# Side-chain swaps in an antibody Fv against an Enterobacteriaceae prophage protein

Target, a prophage protein from Enterobacteriaceae: MSQEITLQQAAERAHQIEVICALAEDYPGMMTDSESGAIIGLLKRLSGEVCVFLSDEQERRTLISNEKKCGGVHHVQ

Starting Fv, numbered sequentially along each chain: VH: QVQLLQSGAELVRPGASVTLSCKASGYDFEKHLIHWVKQTPVRGLDWIGAFLPLIGFTASNQKVKGRAILTADKSSSTAYMELRSLTSEDSAVYYCTRSEDGRSMGVWGTGTTVTVSS VL: DVLMTQTPLSLPVSLGGQASISCRSSQSLLYKNGKNYLEWYLQKPGQSPKLLIYKASNRLSGVPDRFSGSGSGTDFTLKISRVETEDLGVYYCFQPNNKPLTFGGGTKLEIK

Backbone model:
Amino acid sequence: MSQEITLQQAAERAHQIEVICALAEDYPGMMTDSESGAIIGLLKRLSGEVCVFLSDEQERRTLISNEKKCGGVHHVQ
Amino acid sequence: QVQLLQSGAELVRPGASVTLSCKASGYDFEKHLIHWVKQTPVRGLDWIGAFLPLIGFTASNQKVKGRAILTADKSSSTAYMELRSLTSEDSAVYYCTRSEDGRSMGVWGTGTTVTVSS
Amino acid sequence: DVLMTQTPLSLPVSLGGQASISCRSSQSLLYKNGKNYLEWYLQKPGQSPKLLIYKASNRLSGVPDRFSGSGSGTDFTLKISRVETEDLGVYYCFQPNNKPLTFGGGTKLEIK
Repeated sequence: MSQEITLQQAAERAHQIEVICALAEDYPGMMTDSESGAIIGLLKRLSGEVCVFLSDEQERRTLISNEKKCGGVHHVQ
Repeated sequence: QVQLLQSGAELVRPGASVTLSCKASGYDFEKHLIHWVKQTPVRGLDWIGAFLPLIGFTASNQKVKGRAILTADKSSSTAYMELRSLTSEDSAVYYCTRSEDGRSMGVWGTGTTVTVSS
Repeated sequence: DVLMTQTPLSLPVSLGGQASISCRSSQSLLYKNGKNYLEWYLQKPGQSPKLLIYKASNRLSGVPDRFSGSGSGTDFTLKISRVETEDLGVYYCFQPNNKPLTFGGGTKLEIK
């Protein structure tokens, strides 16, 4: 269980990715080779955090759906 | 309305420093690259540098390397340029500008006149 | 540095006439992605510069179609047909993709 990020933090990470990609797309020659490498590293880290959040959220929603089905059946009893 | 409101005229002595401000409104300040541009009658327009507030990315002209420091205050949506070790060649009008999608300087500030008098 | 050379420095025209401004770069502005990173700006007297054309030939929204940008690589032209008084001022070309970013020296459009 490493650090979890919130939905708001995940949205912020996605926003940062969008802005960085726009800079690189609009002005690809404005960065040195070293700066381009650093930016790619940053994009890898940010996207990884968003991917983990989304995977955890998908699992969480599956668990909640199963609990509603099981809880509803058991409470009828 | 997207606007860039720049600080007022500055009269400074050689060797001093000056800090110019550029207050942004009407858009998401962190998302757009801010350029600084110098204008004199003799040389016309000269690019000084650019800054992207969201990630702190900085690019600058080698001619002013080490003398021009670009920063921003996200909470006030204000970009700053500090210019150090002033000489009479730094007397100029300085503009801040904002990038737009695929366009470098779609919005221009009002300009700040700096006069360096010996 | 990419040197941007504009000609002419001063361009007198008659109202309703045509103007042609040349911008030549010391290095190609055609990037690997097939795009020409060249922009045109107009500074009217007493005003801040304004963007007219980006990526060599694309007019900014609100710019009249009598403004036309063309060229590729190292040779670029801004043409203005049916010149009006609102077109007077100094025109600058600019390359935004090769650090340091550089402007041309300017072309003053004025009435004969």

All structures and outcomes below are computed predictions, plausible but never checked by measurement.

## 1. VH D101H

VH Asp101, in CDR-H3, only grazed target Asp26. The swap was predicted to be neutral for binding relative to the starting design, which remained the current lead. Histidine grazed the same residue, probably too lightly for the removal of a like charge to matter.

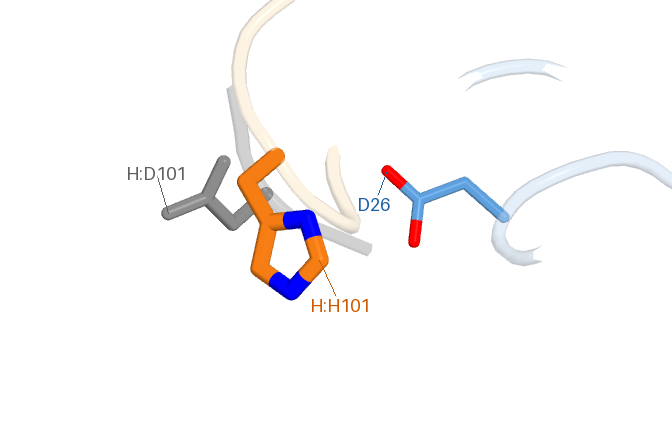
VH D101H beside target Asp26, with the old side chain in gray, the new one in orange and the target in blue. Dashes in these pictures mark polar contacts in a single prediction; the text counts only contacts that most of the models share.

## 2. VH L33I and VL Y31S/L101E

VH Leu33 and VL Leu101 both rested against target Met30, and VL Tyr31 lay against target Pro28. The mutant was classed as reducing predicted affinity and was dropped. No reliable complex emerged. Losing a ring beside the proline and placing a charge beside the methionine were both plausible costs, but the three swaps could not be separated.

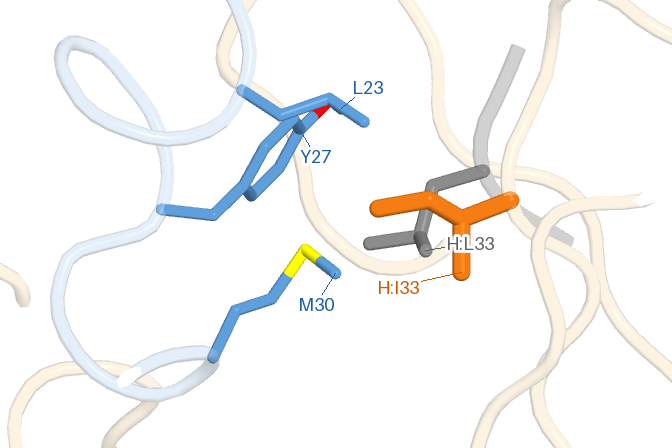
VH L33I with target Leu23, Tyr27 and Met30.

## 3. VH H35Y/F57A/D101H

VH Phe57, in CDR-H2, covered target Leu23 and Met31. VH His35 had no consistent partner, and VH Asp101 skimmed target Asp26. With these swaps, predicted affinity fell sharply, and the current lead stood. The binding geometry was uncertain. Since D101H alone had been neutral, suspicion fell on stripping the ring from a hydrophobic patch, enlarging VH residue 35, or both.

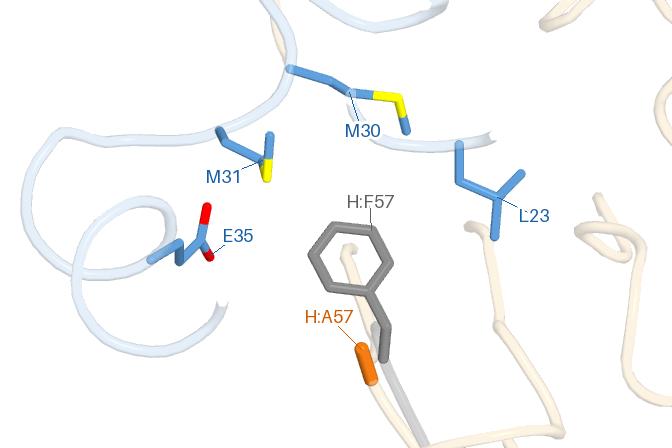
VH F57A with target Leu23, Met30, Met31 and Glu35.

## 4. VH E100K

VH Glu100, in CDR-H3, made no lasting contact with the target. When its charge was reversed, modelled binding went down, so the swap was discarded. The mutant could not be placed with confidence, and the contacts offered no explanation. An indirect effect on the loop's shape was one possibility.

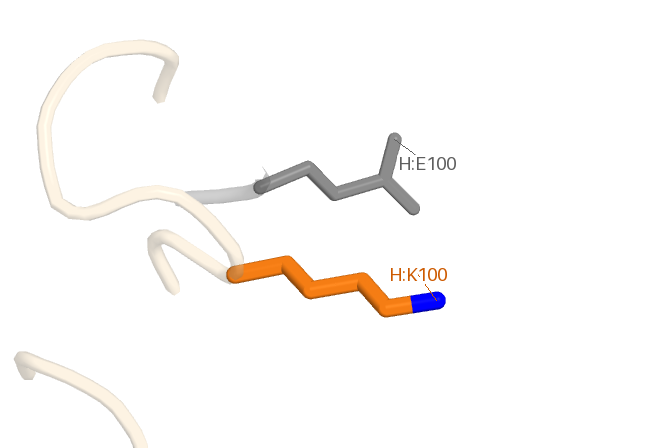
VH E100K, with no target residue near enough to be drawn.

## 5. VH I55M

VH Ile55, in CDR-H2, sat against Ile20 on a target helix. The predicted effect on binding was unfavorable, and the mutant was set aside. Its placement on the target was unresolved. Methionine is also hydrophobic but is longer and more flexible, so the compact, branched isoleucine may have fitted the helix better.

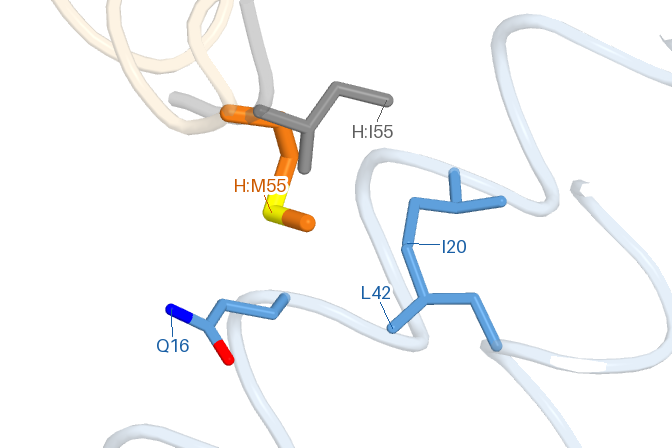
VH I55M with target Gln16, Ile20 and Leu42.

## 6. VH F57M/D101L/S104V

VH Phe57 lay over target Leu23 and Met31, and VH Asp101 brushed target Asp26. VH Ser104 nestled against target Tyr27 and formed a backbone hydrogen bond with it. The combination was predicted to be very detrimental relative to the current lead and was rejected. No dependable pose was found. Methionine may have replaced the flat ring poorly, or valine may have crowded Tyr27.

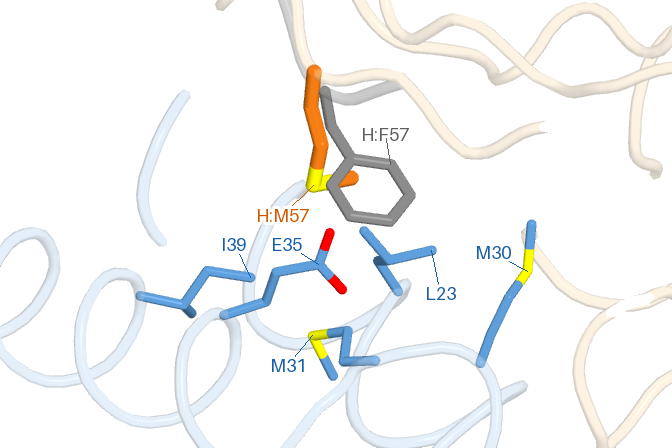
VH F57M, overlaid on the earlier design's pose, with target Leu23, Met30, Met31, Glu35 and Ile39.

## 7. VH H32Y/D101H and VL N97L

VH His32 had no regular target contact, and VH Asp101 was at the fringe of target Asp26. VL Asn97, in CDR-L3, touched target Tyr27 and Pro28 and hydrogen-bonded to the backbone of Gly29. This mutant was classed as strongly enhancing predicted affinity and became the current lead.

VL Leu97 packed against Pro28 and bonded to Gly29 backbone to backbone, which needs no polar side chain. VH Tyr32 had no steady partner, and VH His101 only skimmed target Ala22 and Asp26. Target Tyr27 gained a hydrogen bond from VH His35 and packing from VH Leu33, but lost its backbone bond with VH Arg103. VL Lys99 gave up its salt bridge to target Glu35, VL Leu101 left target Met30, and VH Glu30 came near the like-charged target Glu12.

Better seating of the target's Tyr27 loop may have outweighed those costs. D101H had done little alone, and neither other swap was isolated, so the credit belonged to the set.

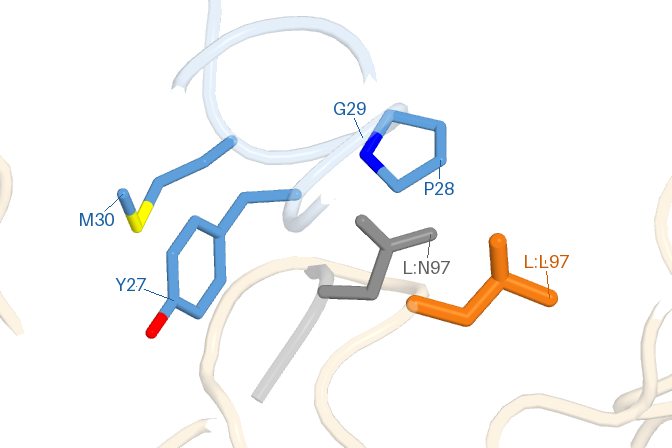
VL N97L with target Tyr27, Pro28, Gly29 and Met30.

## 8. VH K31R/L33F and VL L97I

In the current lead, VH Lys31 formed a salt bridge with target Glu12, hydrogen-bonded to His15 and packed against His15 and Val19. VH Leu33 touched target Leu23, Tyr27 and Met30, while VL Leu97 held target Pro28 and Gly29. These swaps brought a steep fall in predicted affinity, and none was kept.

Arginine lost the salt bridge, and isoleucine lost the backbone bond to Gly29. Phenylalanine kept leucine's partners, but VH His35 shifted from target Tyr27 to Met30, giving up its hydrogen bond. Any of these losses could have contributed.

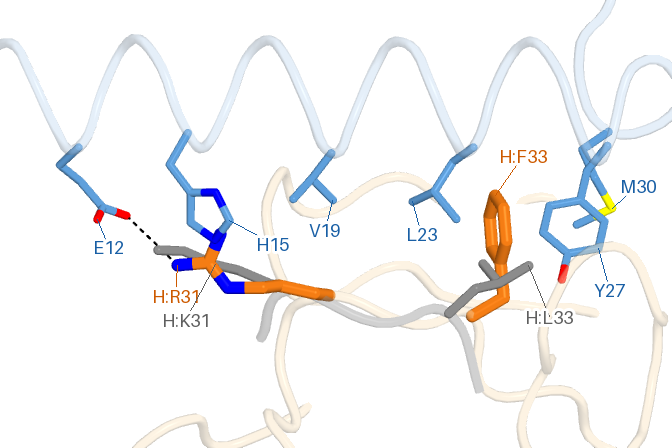
VH K31R/L33F with target Glu12, His15, Val19, Leu23, Tyr27 and Met30.

## 9. VH F57L/A59D and VL Y31T

VH Phe57 spanned target Leu23, Met30 and Met31, VH Ala59 touched Met30, and VL Tyr31 leaned on target Pro28. Once all three were swapped, modelled binding dropped heavily, leaving the current lead in place. No trustworthy complex was obtained. The mutant removed two aromatic rings and put a carboxylate beside Met30, all likely poor matches for these nonpolar surfaces.

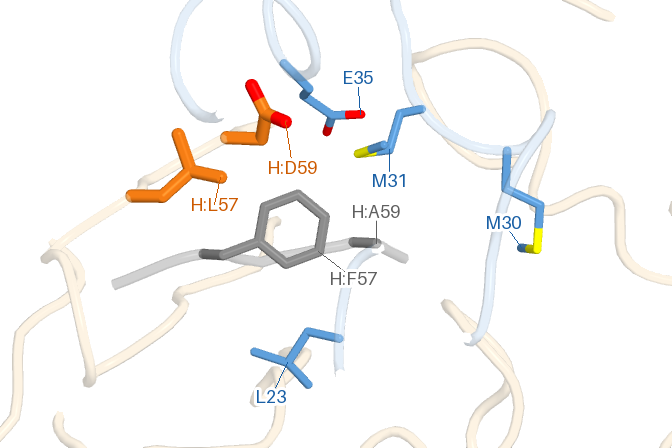
VH F57L/A59D with target Leu23, Met30, Met31 and Glu35.

## 10. VL Y37F

VL Tyr37, in CDR-L1, hydrogen-bonded to the backbone of target Glu25 and packed against Asp26 and Pro28. The computed effect on binding was unfavorable, so tyrosine stayed. Phenylalanine preserved the packing but had no hydroxyl for the bond. The salt bridge from VL Lys35 to target Glu25 and the hydrogen bond from VH Ser99 to target Tyr27 also disappeared, suggesting that the hydroxyl helped align its neighbors.

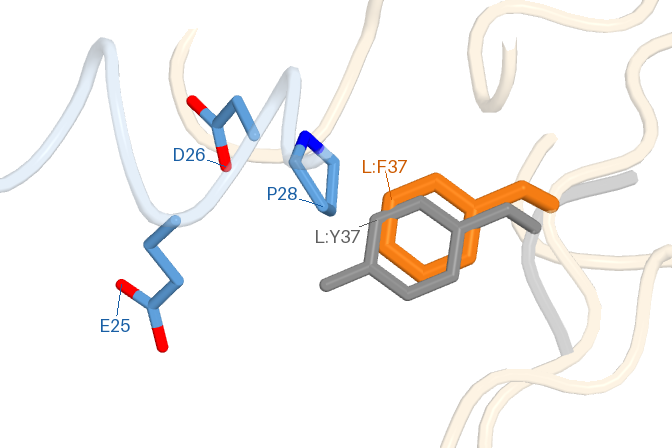
VL Y37F with target Glu25, Asp26 and Pro28.

## 11. VH F57H

This swap altered only VH Phe57, the ring over target Leu23, Met30 and Met31. It was predicted to be highly detrimental relative to the current lead and was dropped. The pose was poorly defined. Histidine is smaller and more polar, so the patch probably needed a broad hydrophobic face, consistent with the earlier mutants carrying alanine, methionine or leucine here.

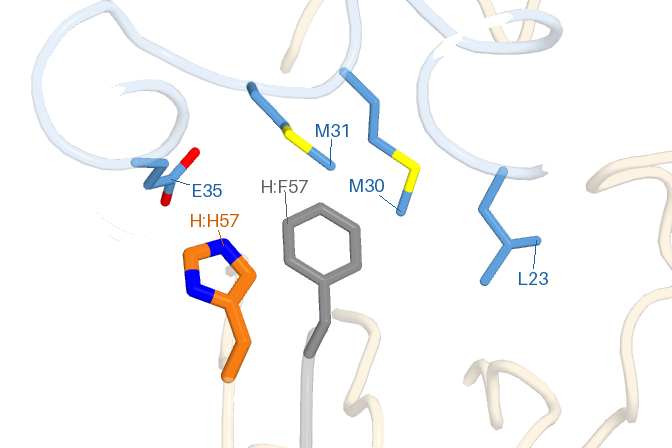
VH F57H with target Leu23, Met30, Met31 and Glu35.

## 12. VL Y37V

VL Tyr37 bonded to the target's Glu25 backbone and lay against Asp26 and Pro28. The mutant was classed as greatly reducing predicted affinity and was rejected. It yielded no convincing pose. Valine lacks both hydroxyl and ring, and its larger penalty compared with phenylalanine suggested that each had contributed.

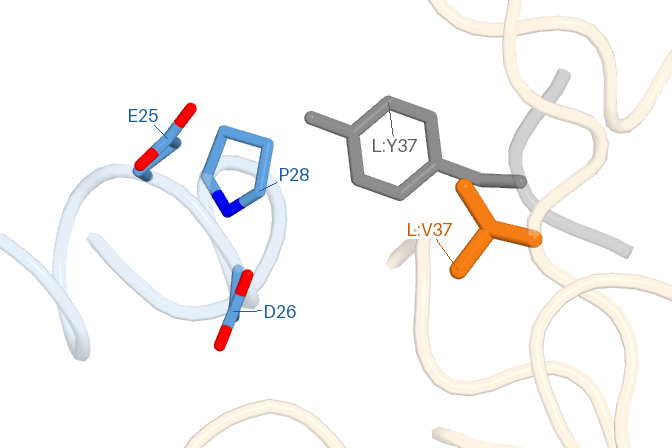
VL Y37V with target Glu25, Asp26 and Pro28.

## 13. VH A50I/R103A and VL L97Y

VH Ala50 lightly touched target Met30, and VH Arg103 lightly touched target Tyr27. VL Leu97 packed against target Pro28 with a backbone bond to Gly29. Predicted affinity fell with these swaps, and the current lead was retained.

VH Ile50 reached both Tyr27 and Met30, while VH Ala103 and VL Tyr97 kept their predecessors' contacts. VL Lys55 gained a salt bridge to target Asp26, and VL Leu101 returned to Met30. However, CDR-H3 lost the hydrogen bonds from VH Ser99 and Ser104 to Tyr27 and from VH Gly102 to Asp26. That loosened grip probably outweighed the gains, though the swap responsible was unclear.

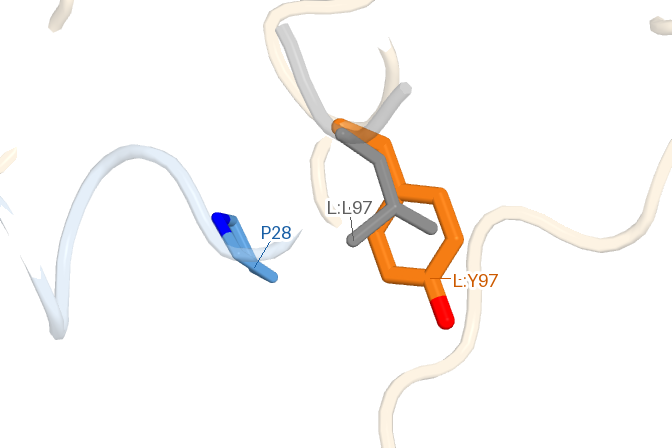
VL L97Y with target Pro28.

## 14. VH K31Y

VH Lys31, in CDR-H1, paired with target Glu12, hydrogen-bonded to His15 and lay along His15 and Val19. With tyrosine in its place, modelled binding went up, and the mutant became the current lead.

Tyrosine kept the packing but neither polar interaction, and VH Trp47 lost contact with target Met30. The contacts alone did not explain the gain. A rigid ring may have covered the helix better than a flexible, charged chain, whose exposed salt bridge was perhaps worth little.

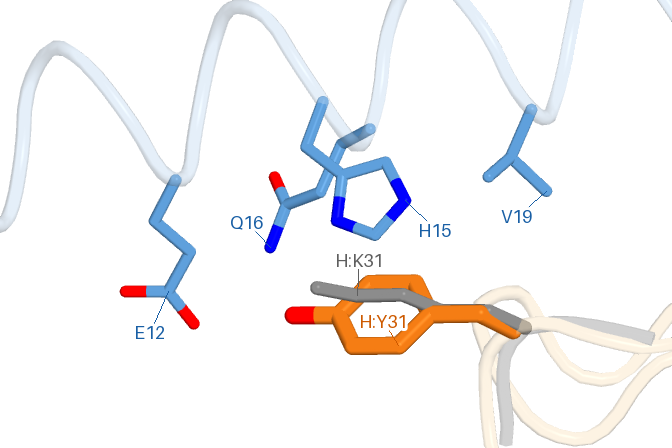
VH K31Y with target Glu12, His15, Gln16 and Val19.

## 15. VH L33F

VH Leu33, in CDR-H1, sat among target Leu23, Tyr27 and Met30. The predicted effect of this swap was strongly unfavorable, and leucine was kept.

Phenylalanine touched the same residues, but VH His35 again abandoned Tyr27 for Met30. VH Leu52 slid from target Val19 to Leu23, and VH Leu54 picked up target Ile20. The larger ring apparently displaced its neighbors, which could also account for much of the loss in mutant 8.

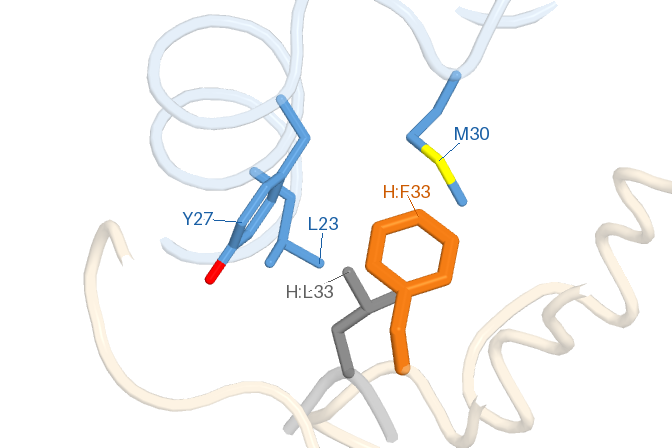
VH L33F with target Leu23, Tyr27 and Met30.

## 16. VH L54F

VH Leu54, in CDR-H2, rested on target Gln16 and Val19. The swap was likely neutral for predicted binding, so the current lead was unchanged. Phenylalanine kept Gln16 and traded Val19 for Ile20, which VH Ile55 no longer touched. VH Tyr31 gained hydrogen bonds to target Glu12 and Gln16. The rearranged contacts appeared to balance out.

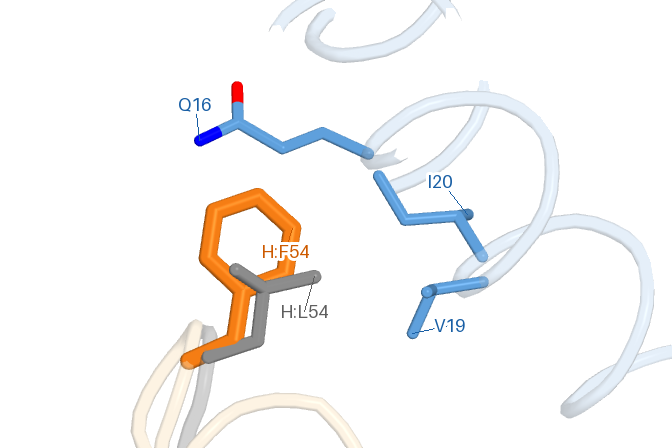
VH L54F with target Gln16, Val19 and Ile20.

## 17. VH H101R

VH His101 made only glancing contact with target Ala22, Glu25 and Asp26. The mutant was classed as neutral for predicted affinity and was not adopted. Arginine formed a salt bridge with target Glu18 and packed against Ala22. At this apparently peripheral site, the cost of ordering and desolvating a long side chain may have cancelled the benefit.

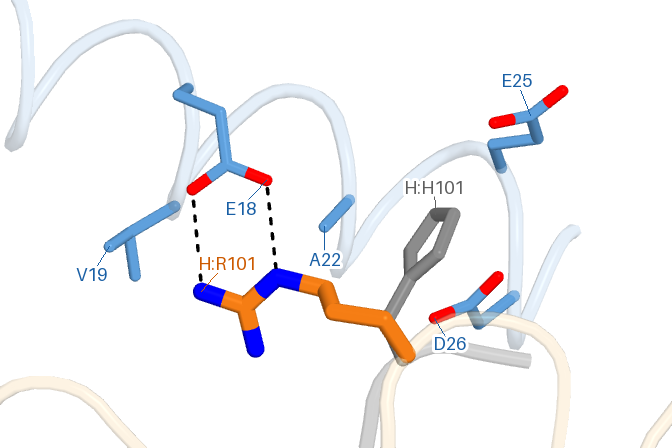
VH H101R with target Glu18, Val19, Ala22, Glu25 and Asp26.

## 18. VL Y37R/P96L/K99E

VL Tyr37 engaged target Glu25, Asp26 and Pro28, VL Pro96 touched target Tyr27, and VL Lys99 lay against target Met30. Predicted affinity fell steeply with these swaps, and they were discarded. The complex could not be modelled reliably. Loss of the tyrosine was a likely contributor, given the single swaps there. Removing proline may also have loosened CDR-L3, and glutamate may have been repelled by target Glu35.

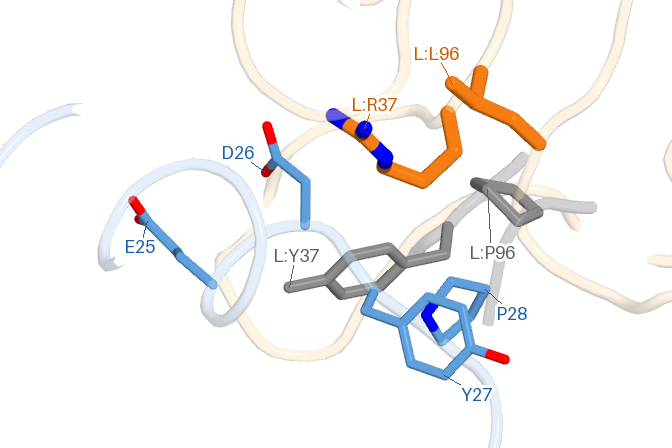
VL Y37R/P96L with target Glu25, Asp26, Tyr27 and Pro28.

## The best design and what the target wants

Mutant 14 was the best overall, carrying VH K31Y/H32Y/D101H and VL N97L. Its interface was confidently modelled, and its predicted binding was far better than the starting design's.

Final Fv: VH: QVQLLQSGAELVRPGASVTLSCKASGYDFEYYLIHWVKQTPVRGLDWIGAFLPLIGFTASNQKVKGRAILTADKSSSTAYMELRSLTSEDSAVYYCTRSEHGRSMGVWGTGTTVTVSS VL: DVLMTQTPLSLPVSLGGQASISCRSSQSLLYKNGKNYLEWYLQKPGQSPKLLIYKASNRLSGVPDRFSGSGSGTDFTLKISRVETEDLGVYYCFQPLNKPLTFGGGTKLEIK

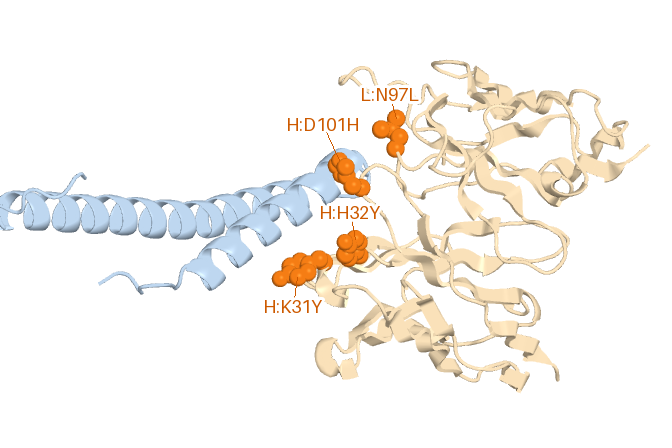
The final complex, with the target in pale blue, the binder in pale orange and side chains that differ from the start as orange spheres.

The predictions favored a close hydrophobic fit along the target helix, with tyrosine at VH 31 against target His15 and Val19, and isoleucine at VH 55 against Ile20. The target's Leu23 and Met30 patch was best served by a large nonpolar ring at VH 57 and the smaller leucine at VH 33.

Around the target stretch from Glu25 to Gly29, they favored preserving the hydrogen bonds from VH His35, Ser99, Gly102 and Ser104. VL Tyr37 appeared to need both ring and hydroxyl. VL Tyr31 and Leu97 covered target Pro28 in the best design, though neither was tested alone.

VH 54 and 101 tolerated the single swaps tried, and an added salt bridge did not guarantee a predicted gain. The predictions argued against extra bulk at VH 33, methionine at VH 55, a smaller or more polar residue at VH 57, charge reversal at VH 100, and swaps that disturbed the bonds around target Tyr27.